# A minibinder against a DsbD N-terminal domain protein

The starting design was a 94-residue minibinder modelled against a thiol:disulfide interchange protein DsbD N-terminal domain-containing protein from a gammaproteobacterium. Binding was never measured, and all structures and outcomes here are computed predictions.

Target: MLTFKIGSPKLFMNLFLLFVSAVFSSNSFLFIETSDQFVSPEEAYTITINSFDDHVLIDLKLHQNVYVYSDKLNFTISPENKNLKVETESLVIKDEFFGESEVFINNIFFNVPNLKDGILSFKLNYLGCYQGKYCYPEKNNKIDLLFKENRLISKKIL

Starting design: EEELVIVWINVYEKDGKKEVFISFRKGKKPVKAIKAKLDKDGNLTVGKDEDGNEALTVTHLPEELRKKLASSKNAAFKVQITRSALEEILAAAA

Computed backbone of the complex, before any changes:
Amino acid sequence: MLTFKIGSPKLFMNLFLLFVSAVFSSNSFLFIETSDQFVSPEEAYTITINSFDDHVLIDLKLHQNVYVYSDKLNFTISPENKNLKVETESLVIKDEFFGESEVFINNIFFNVPNLKDGILSFKLNYLGCYQGKYCYPEKNNKIDLLFKENRLISKKIL
Amino acid sequence: EEELVIVWINVYEKDGKKEVFISFRKGKKPVKAIKAKLDKDGNLTVGKDEDGNEALTVTHLPEELRKKLASSKNAAFKVQITRSALEEILAAAA
């Protein structure tokens, strides 16, 4: 029975050409994956305002898997630009690439006590990400509340 | 040879119009998202385009990605790009 052995220089040259072709095939952009669960910026955040007898509770509700960075959260009353206290406890998360970050999930509550008649104006700034994927443009909301006779009459969120 | 970085190209609809932004992370905190526009062929443009000012057209997108960008109404795409490409995008975004 004959044994065939292939020792052709042409076969060896073809092997080199395959390696060279693989090395030179590149471009600036390499597509990796699609997320089929994109949560838009409009879906990521919901602001609700609950009025009580002696205070208002502002609730920044976060979509599932959305988190807001504690050091990017700013809530101030105008015109004094005084920071208001966050009533919600933060969490420390660990990212395998970035280490520990202090964030909020689910809800962020802001308590506004000592109501008075007239217009109260607030600025709310925050930056959130969908966990493990993408981050959203920074949000800058203006909130105007009108009180009359110790009651919330209207609200405007911009 | 060149440093590669990860970005997300995000597409969604708002008020019947397609909105596009590019987001990336630097260290443990995100940097600002960059607004972009998408043409009918799936090419991205970044930067100003009001009164005839040029915008950076991001070219050489893989054909698969261009087609997905053009046809998608709600999606996020994870993309690896060169740092030089990202720096061009950042410079074009005022």

The binder's strand from Ala76 to Thr82 paired through backbone hydrogen bonds with the target's Ser28 to Ser35. A binder loop and helix covered target Phe29 and Phe31, while the binder's Asn10, Tyr12 and Phe21 gathered around target Phe38. Each mutant of the binder was compared with the parent sequence, the best design up to that point.

## The loop facing target Phe97 and Phe98

Arg25Asn ranked higher and became the parent sequence. Arginine had rested against target Phe98, whereas asparagine lay against Phe97. A short, neutral side chain may fit more easily beside these rings.

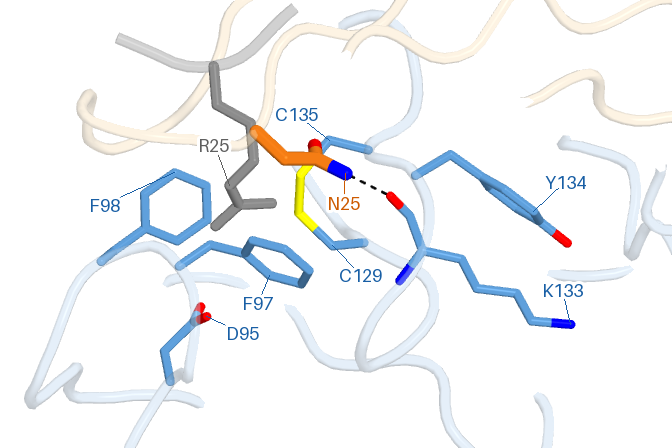
Arg25Asn near target Phe97 and Phe98, with the old side chain gray, the new one orange and target residues blue. Throughout, dashed lines are the polar contacts of just the one model drawn; the text counts only contacts that most of the models share.

## The paired strand and its neighboring loop and helix

His60Phe left the ranking essentially unchanged and was not kept. Both rings only grazed the target near Phe29, so the added hydrophobicity probably had little surface to bury.

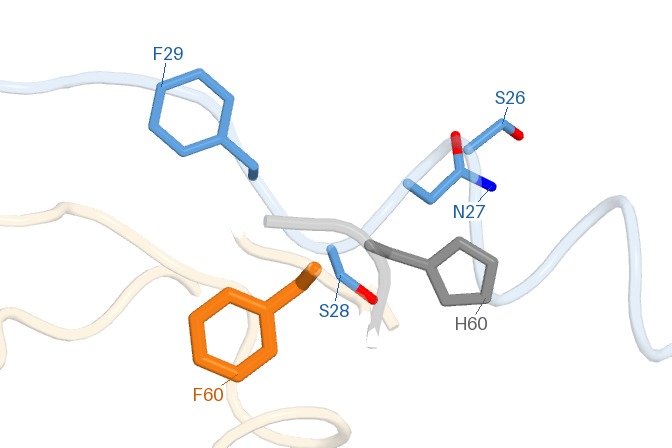
His60Phe beside target Ser26, Ser28 and Phe29.

With Leu65Ile/Ala85Pro, the modelled interface deteriorated. Isoleucine retained leucine's contact with target Phe31 and added Phe29, although binder Glu64 lost Phe31. Position 85 just brushed target Ser28 either way. Both mutations put less helix-friendly residues into helices, so either could have been responsible.

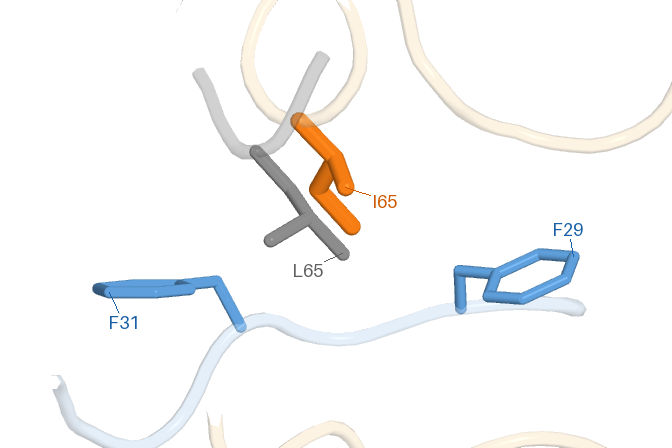
Leu65Ile beside target Phe29 and Phe31.

Lys78Val ranked about level with the parent sequence, which stayed. Valine preserved the backbone hydrogen bond to target Ile32, but lost the one to Glu33 and lysine's packing against both. Binder Lys68 formed a salt bridge with Glu33, perhaps compensating.

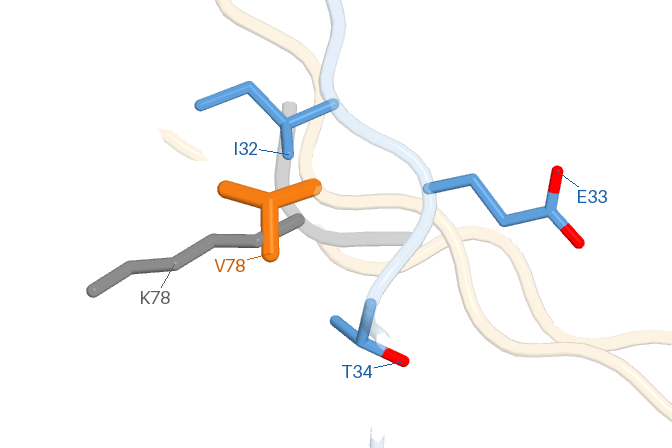
Lys78Val opposite target Ile32, Glu33 and Thr34.

His60Arg made no appreciable difference and was set aside. Arginine only skimmed target Phe29, suggesting that this peripheral position was as indifferent to charge as to hydrophobicity.

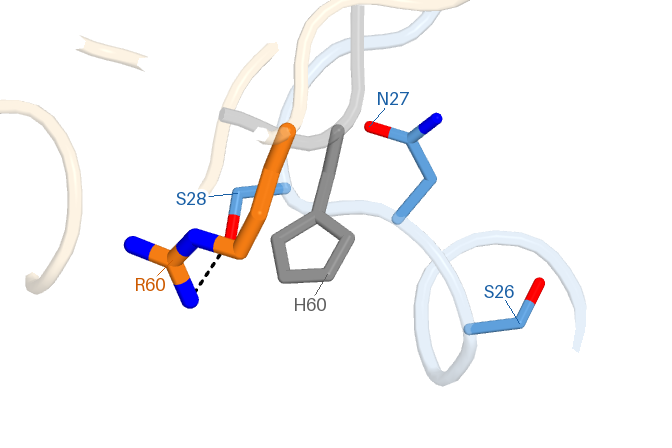
His60Arg near target Ser26, Asn27 and Ser28.

## Around target Phe38, Pro41 and Phe98

The modelled interface held steady with Tyr12Trp, and tyrosine was retained. Tryptophan covered the same target residues, Phe38, Ser40 and Pro41, and added a hydrogen bond to Glu42. Binder Glu64 and Leu65 meanwhile lost target Phe31, which may have offset any gain.

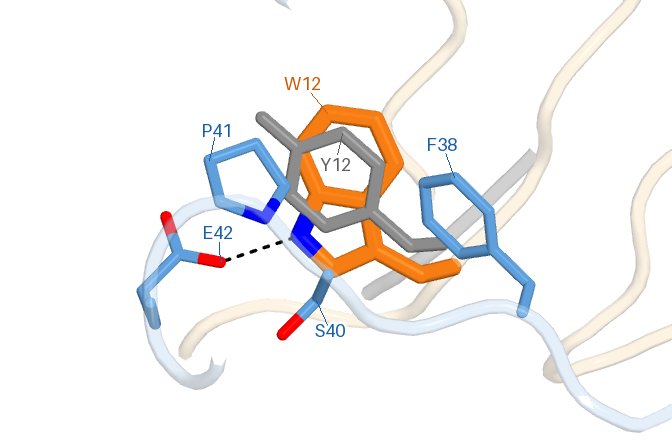
Tyr12Trp against target Phe38, Ser40, Pro41 and Glu42.

Lys29Ile/Pro30Val also ranked much like the parent sequence and was dropped. Lysine's faint contact with target Phe98 disappeared. Proline had packed against target Tyr69, Lys72 and Leu127, while valine merely brushed Phe98. Those loop contacts appeared dispensable.

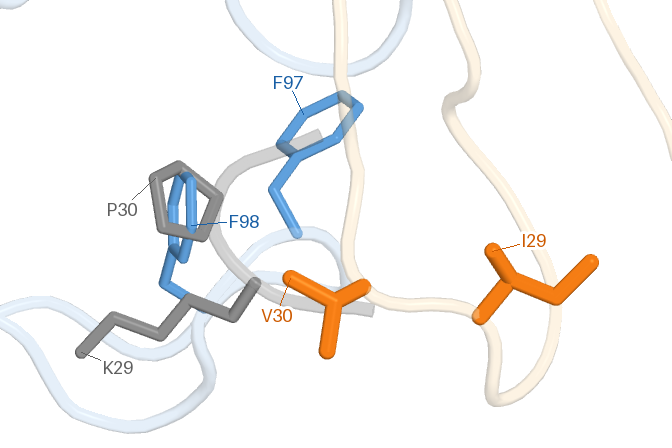
Lys29Ile/Pro30Val near target Phe97 and Phe98, with the old binder laid onto the new pose.

Tyr12Ile ranked far lower. The model could no longer place the binder reliably. Since tryptophan had been tolerated, the surface formed by target Phe38, Ser40 and Pro41 probably needed a broad aromatic face, which a shorter, branched side chain could not supply.

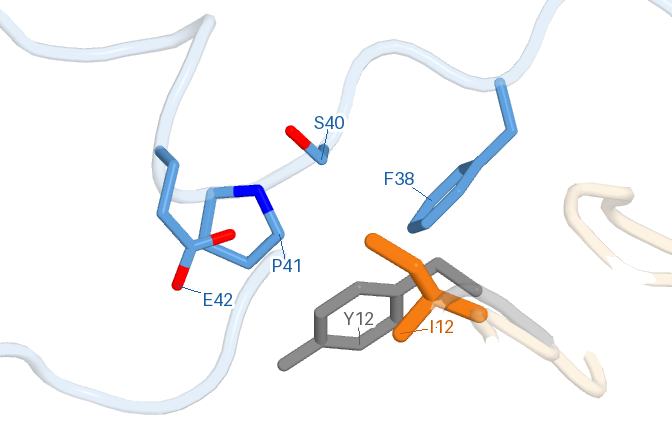
Tyr12Ile with target Phe38, Ser40, Pro41 and Glu42.

## Target Phe31 to Phe38 and the surrounding surface

Ala76Arg/Phe77Leu improved the modelled interface, and both mutations entered the parent sequence. Like alanine, arginine made a backbone hydrogen bond to target Ser35 and packed against Phe38 and Tyr134. Leucine kept phenylalanine's contact with target Phe31 but released Thr34. The binder shifted, bringing its Val58 and Ala85 onto target Phe24 and taking its Trp8 away from target Ser35 and Lys133. Neither mutation could be credited alone.

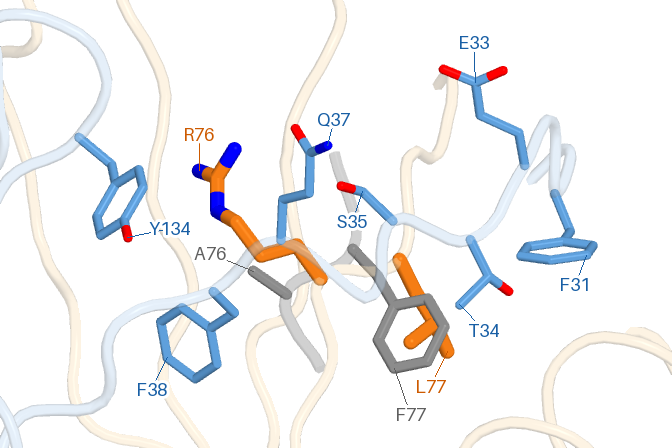
Ala76Arg/Phe77Leu among target Phe31, Thr34, Ser35, Phe38 and Tyr134.

Ala75Thr ranked lower. Both side chains made only glancing contact with target Thr34, Ser35, Asp36 and Phe38, although the binder moved. The contacts offered no clear explanation.

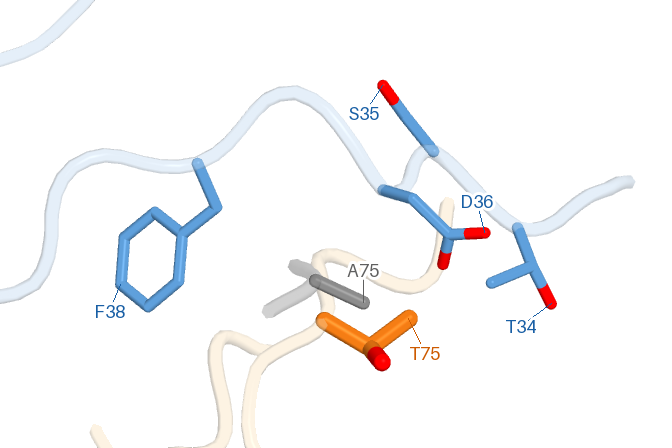
Ala75Thr beside target Thr34, Ser35, Asp36 and Phe38.

The modelled interface deteriorated with Lys14Gln/Ala75Lys. Glutamine still packed against target Glu42 and removed a positive charge from beside target Lys139, while the new lysine formed a salt bridge with target Asp36. These changes looked favorable, but binder contacts with target Phe24 and Phe31 were lost elsewhere. Position 75 may prefer a small residue, though this pair could not establish that.

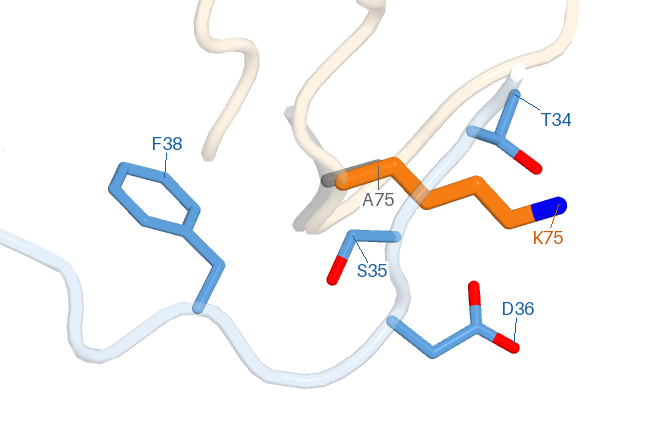
Ala75Lys with target Thr34, Ser35, Asp36 and Phe38.

For Leu65Met, the ranking hardly moved, and leucine stayed. Leucine had touched target Phe29 and Phe31, but the more flexible methionine found no lasting partner. As the binder shifted, its Leu61 and Pro62 left target Phe29, while its Asn25 and Lys32 gained hydrogen bonds to target Glu96 and the Phe97 backbone, respectively. Gains on one side may have balanced losses on the other.

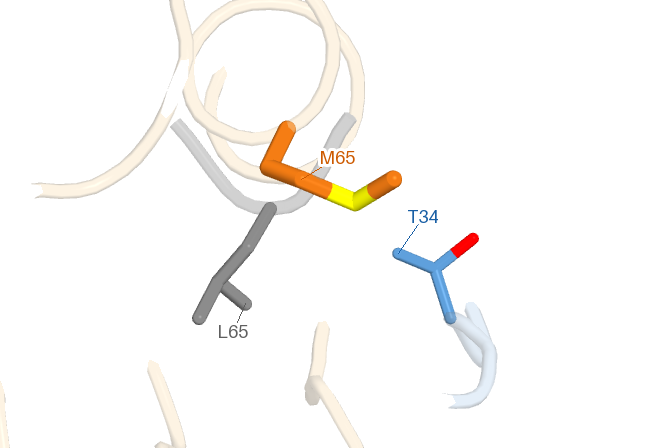
Leu65Met near target Thr34, with the old binder laid onto the new pose.

Arg76Val ranked far below the parent sequence. No dependable binding arrangement was predicted. Alanine and arginine had both fitted beside target Phe38 and Tyr134, so valine's branching next to the backbone may have crowded the strand where it met target Ser35.

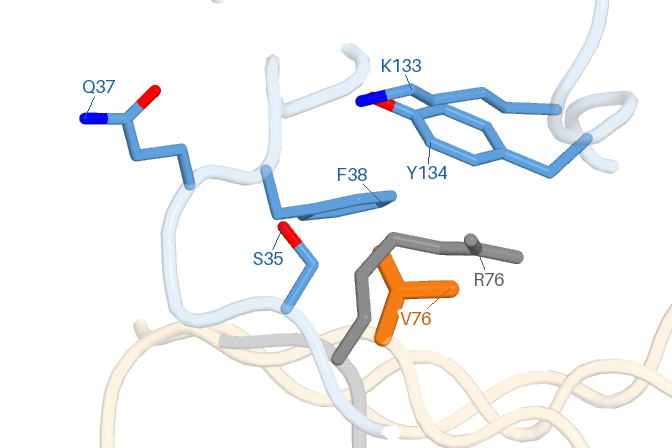
Arg76Val near target Ser35, Phe38 and Tyr134.

With Phe21Trp, the modelled interface deteriorated sharply. Tryptophan kept phenylalanine's contacts with target Phe38, Pro41 and Pro137 but lost Tyr136, and the binder's Asn10 and Tyr12 came away from target Phe38. The larger ring probably overfilled this site and disturbed its neighbors.

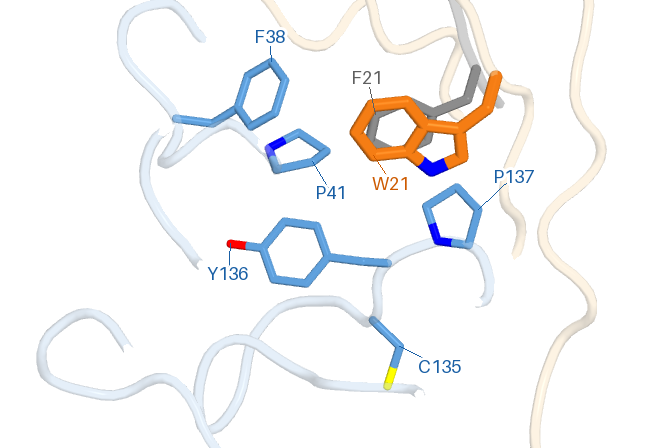
Phe21Trp among target Phe38, Pro41, Tyr136 and Pro137.

Arg76Gly ranked higher and was carried forward. Glycine gave up the packing against target Phe38 and Tyr134 but preserved the backbone hydrogen bond to Ser35. The binder shifted, and although its Tyr12 left target Phe38, its Trp8 regained target Ser35 and Lys133, including the hydrogen bond to the Lys133 backbone. Together with the valine result, this suggested that room near the backbone mattered more than side-chain contact.

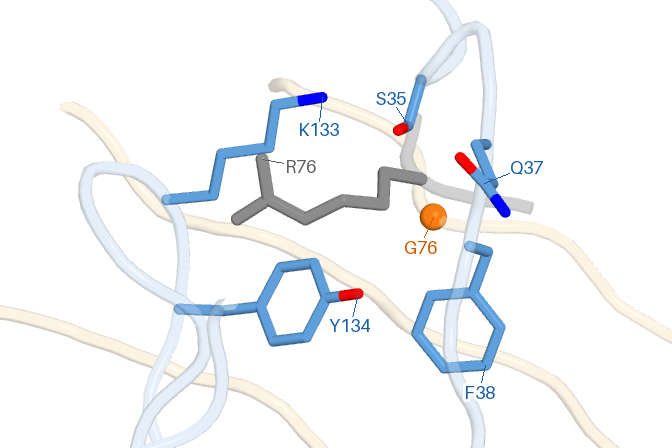
Arg76Gly with target Ser35, Phe38, Lys133 and Tyr134.

Thr59Leu ranked lower than the new parent sequence. Neither residue touched the target consistently, but binder Val58 lost target Phe29, and binder Glu64 and Lys68 lost target Phe31. The effect was presumably indirect, perhaps through the shape of the loop.

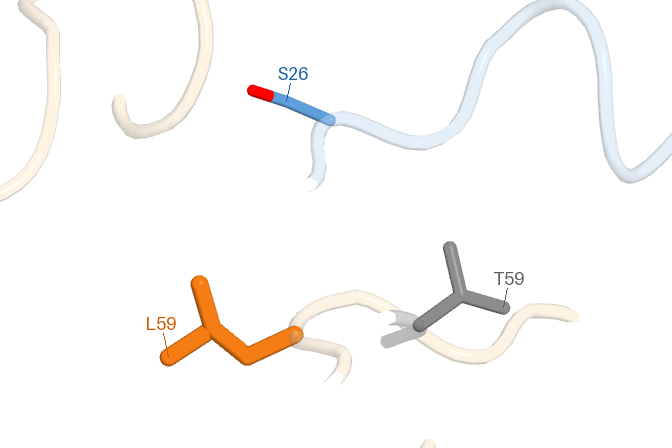
Thr59Leu near target Ser26, with the old binder laid onto the new pose.

## The whole interface

The best design carried Arg25Asn/Ala76Gly/Phe77Leu. It ranked far higher than the starting design, and its interface was predicted with confidence.

Final design: EEELVIVWINVYEKDGKKEVFISFNKGKKPVKAIKAKLDKDGNLTVGKDEDGNEALTVTHLPEELRKKLASSKNAGLKVQITRSALEEILAAAA

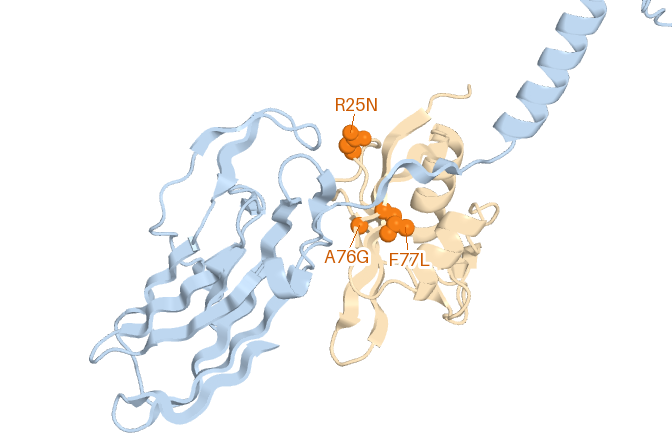
The final complex, with the target pale blue, the binder pale orange and side chains that differ from the start shown as orange spheres.

The predictions favored a binder whose strand at positions 76 to 82 paired with target Ser28 to Ser35, with glycine at 76. Hydrophobic binder side chains covered the adjacent rings: Val58, Leu61, Pro62, Val79 and Ile81 on target Phe29, and Leu65 and Leu77 on target Phe31.

Around target Phe38 and Pro41, they favored phenylalanine at binder position 21 and tyrosine or tryptophan at 12. Binder Trp8 against target Lys133 and Tyr134, and Asn25 beside target Glu96 and Phe97, extended the interface. Binder positions 29, 30, 60 and 78 tolerated the replacements tried.

The predictions argued most strongly against isoleucine at binder position 12, valine at 76 and tryptophan at 21. They also disfavored threonine at 75, leucine at 59 and the pairs Leu65Ile/Ala85Pro and Lys14Gln/Ala75Lys. An added hydrogen bond or salt bridge did not by itself ensure a better modelled interface.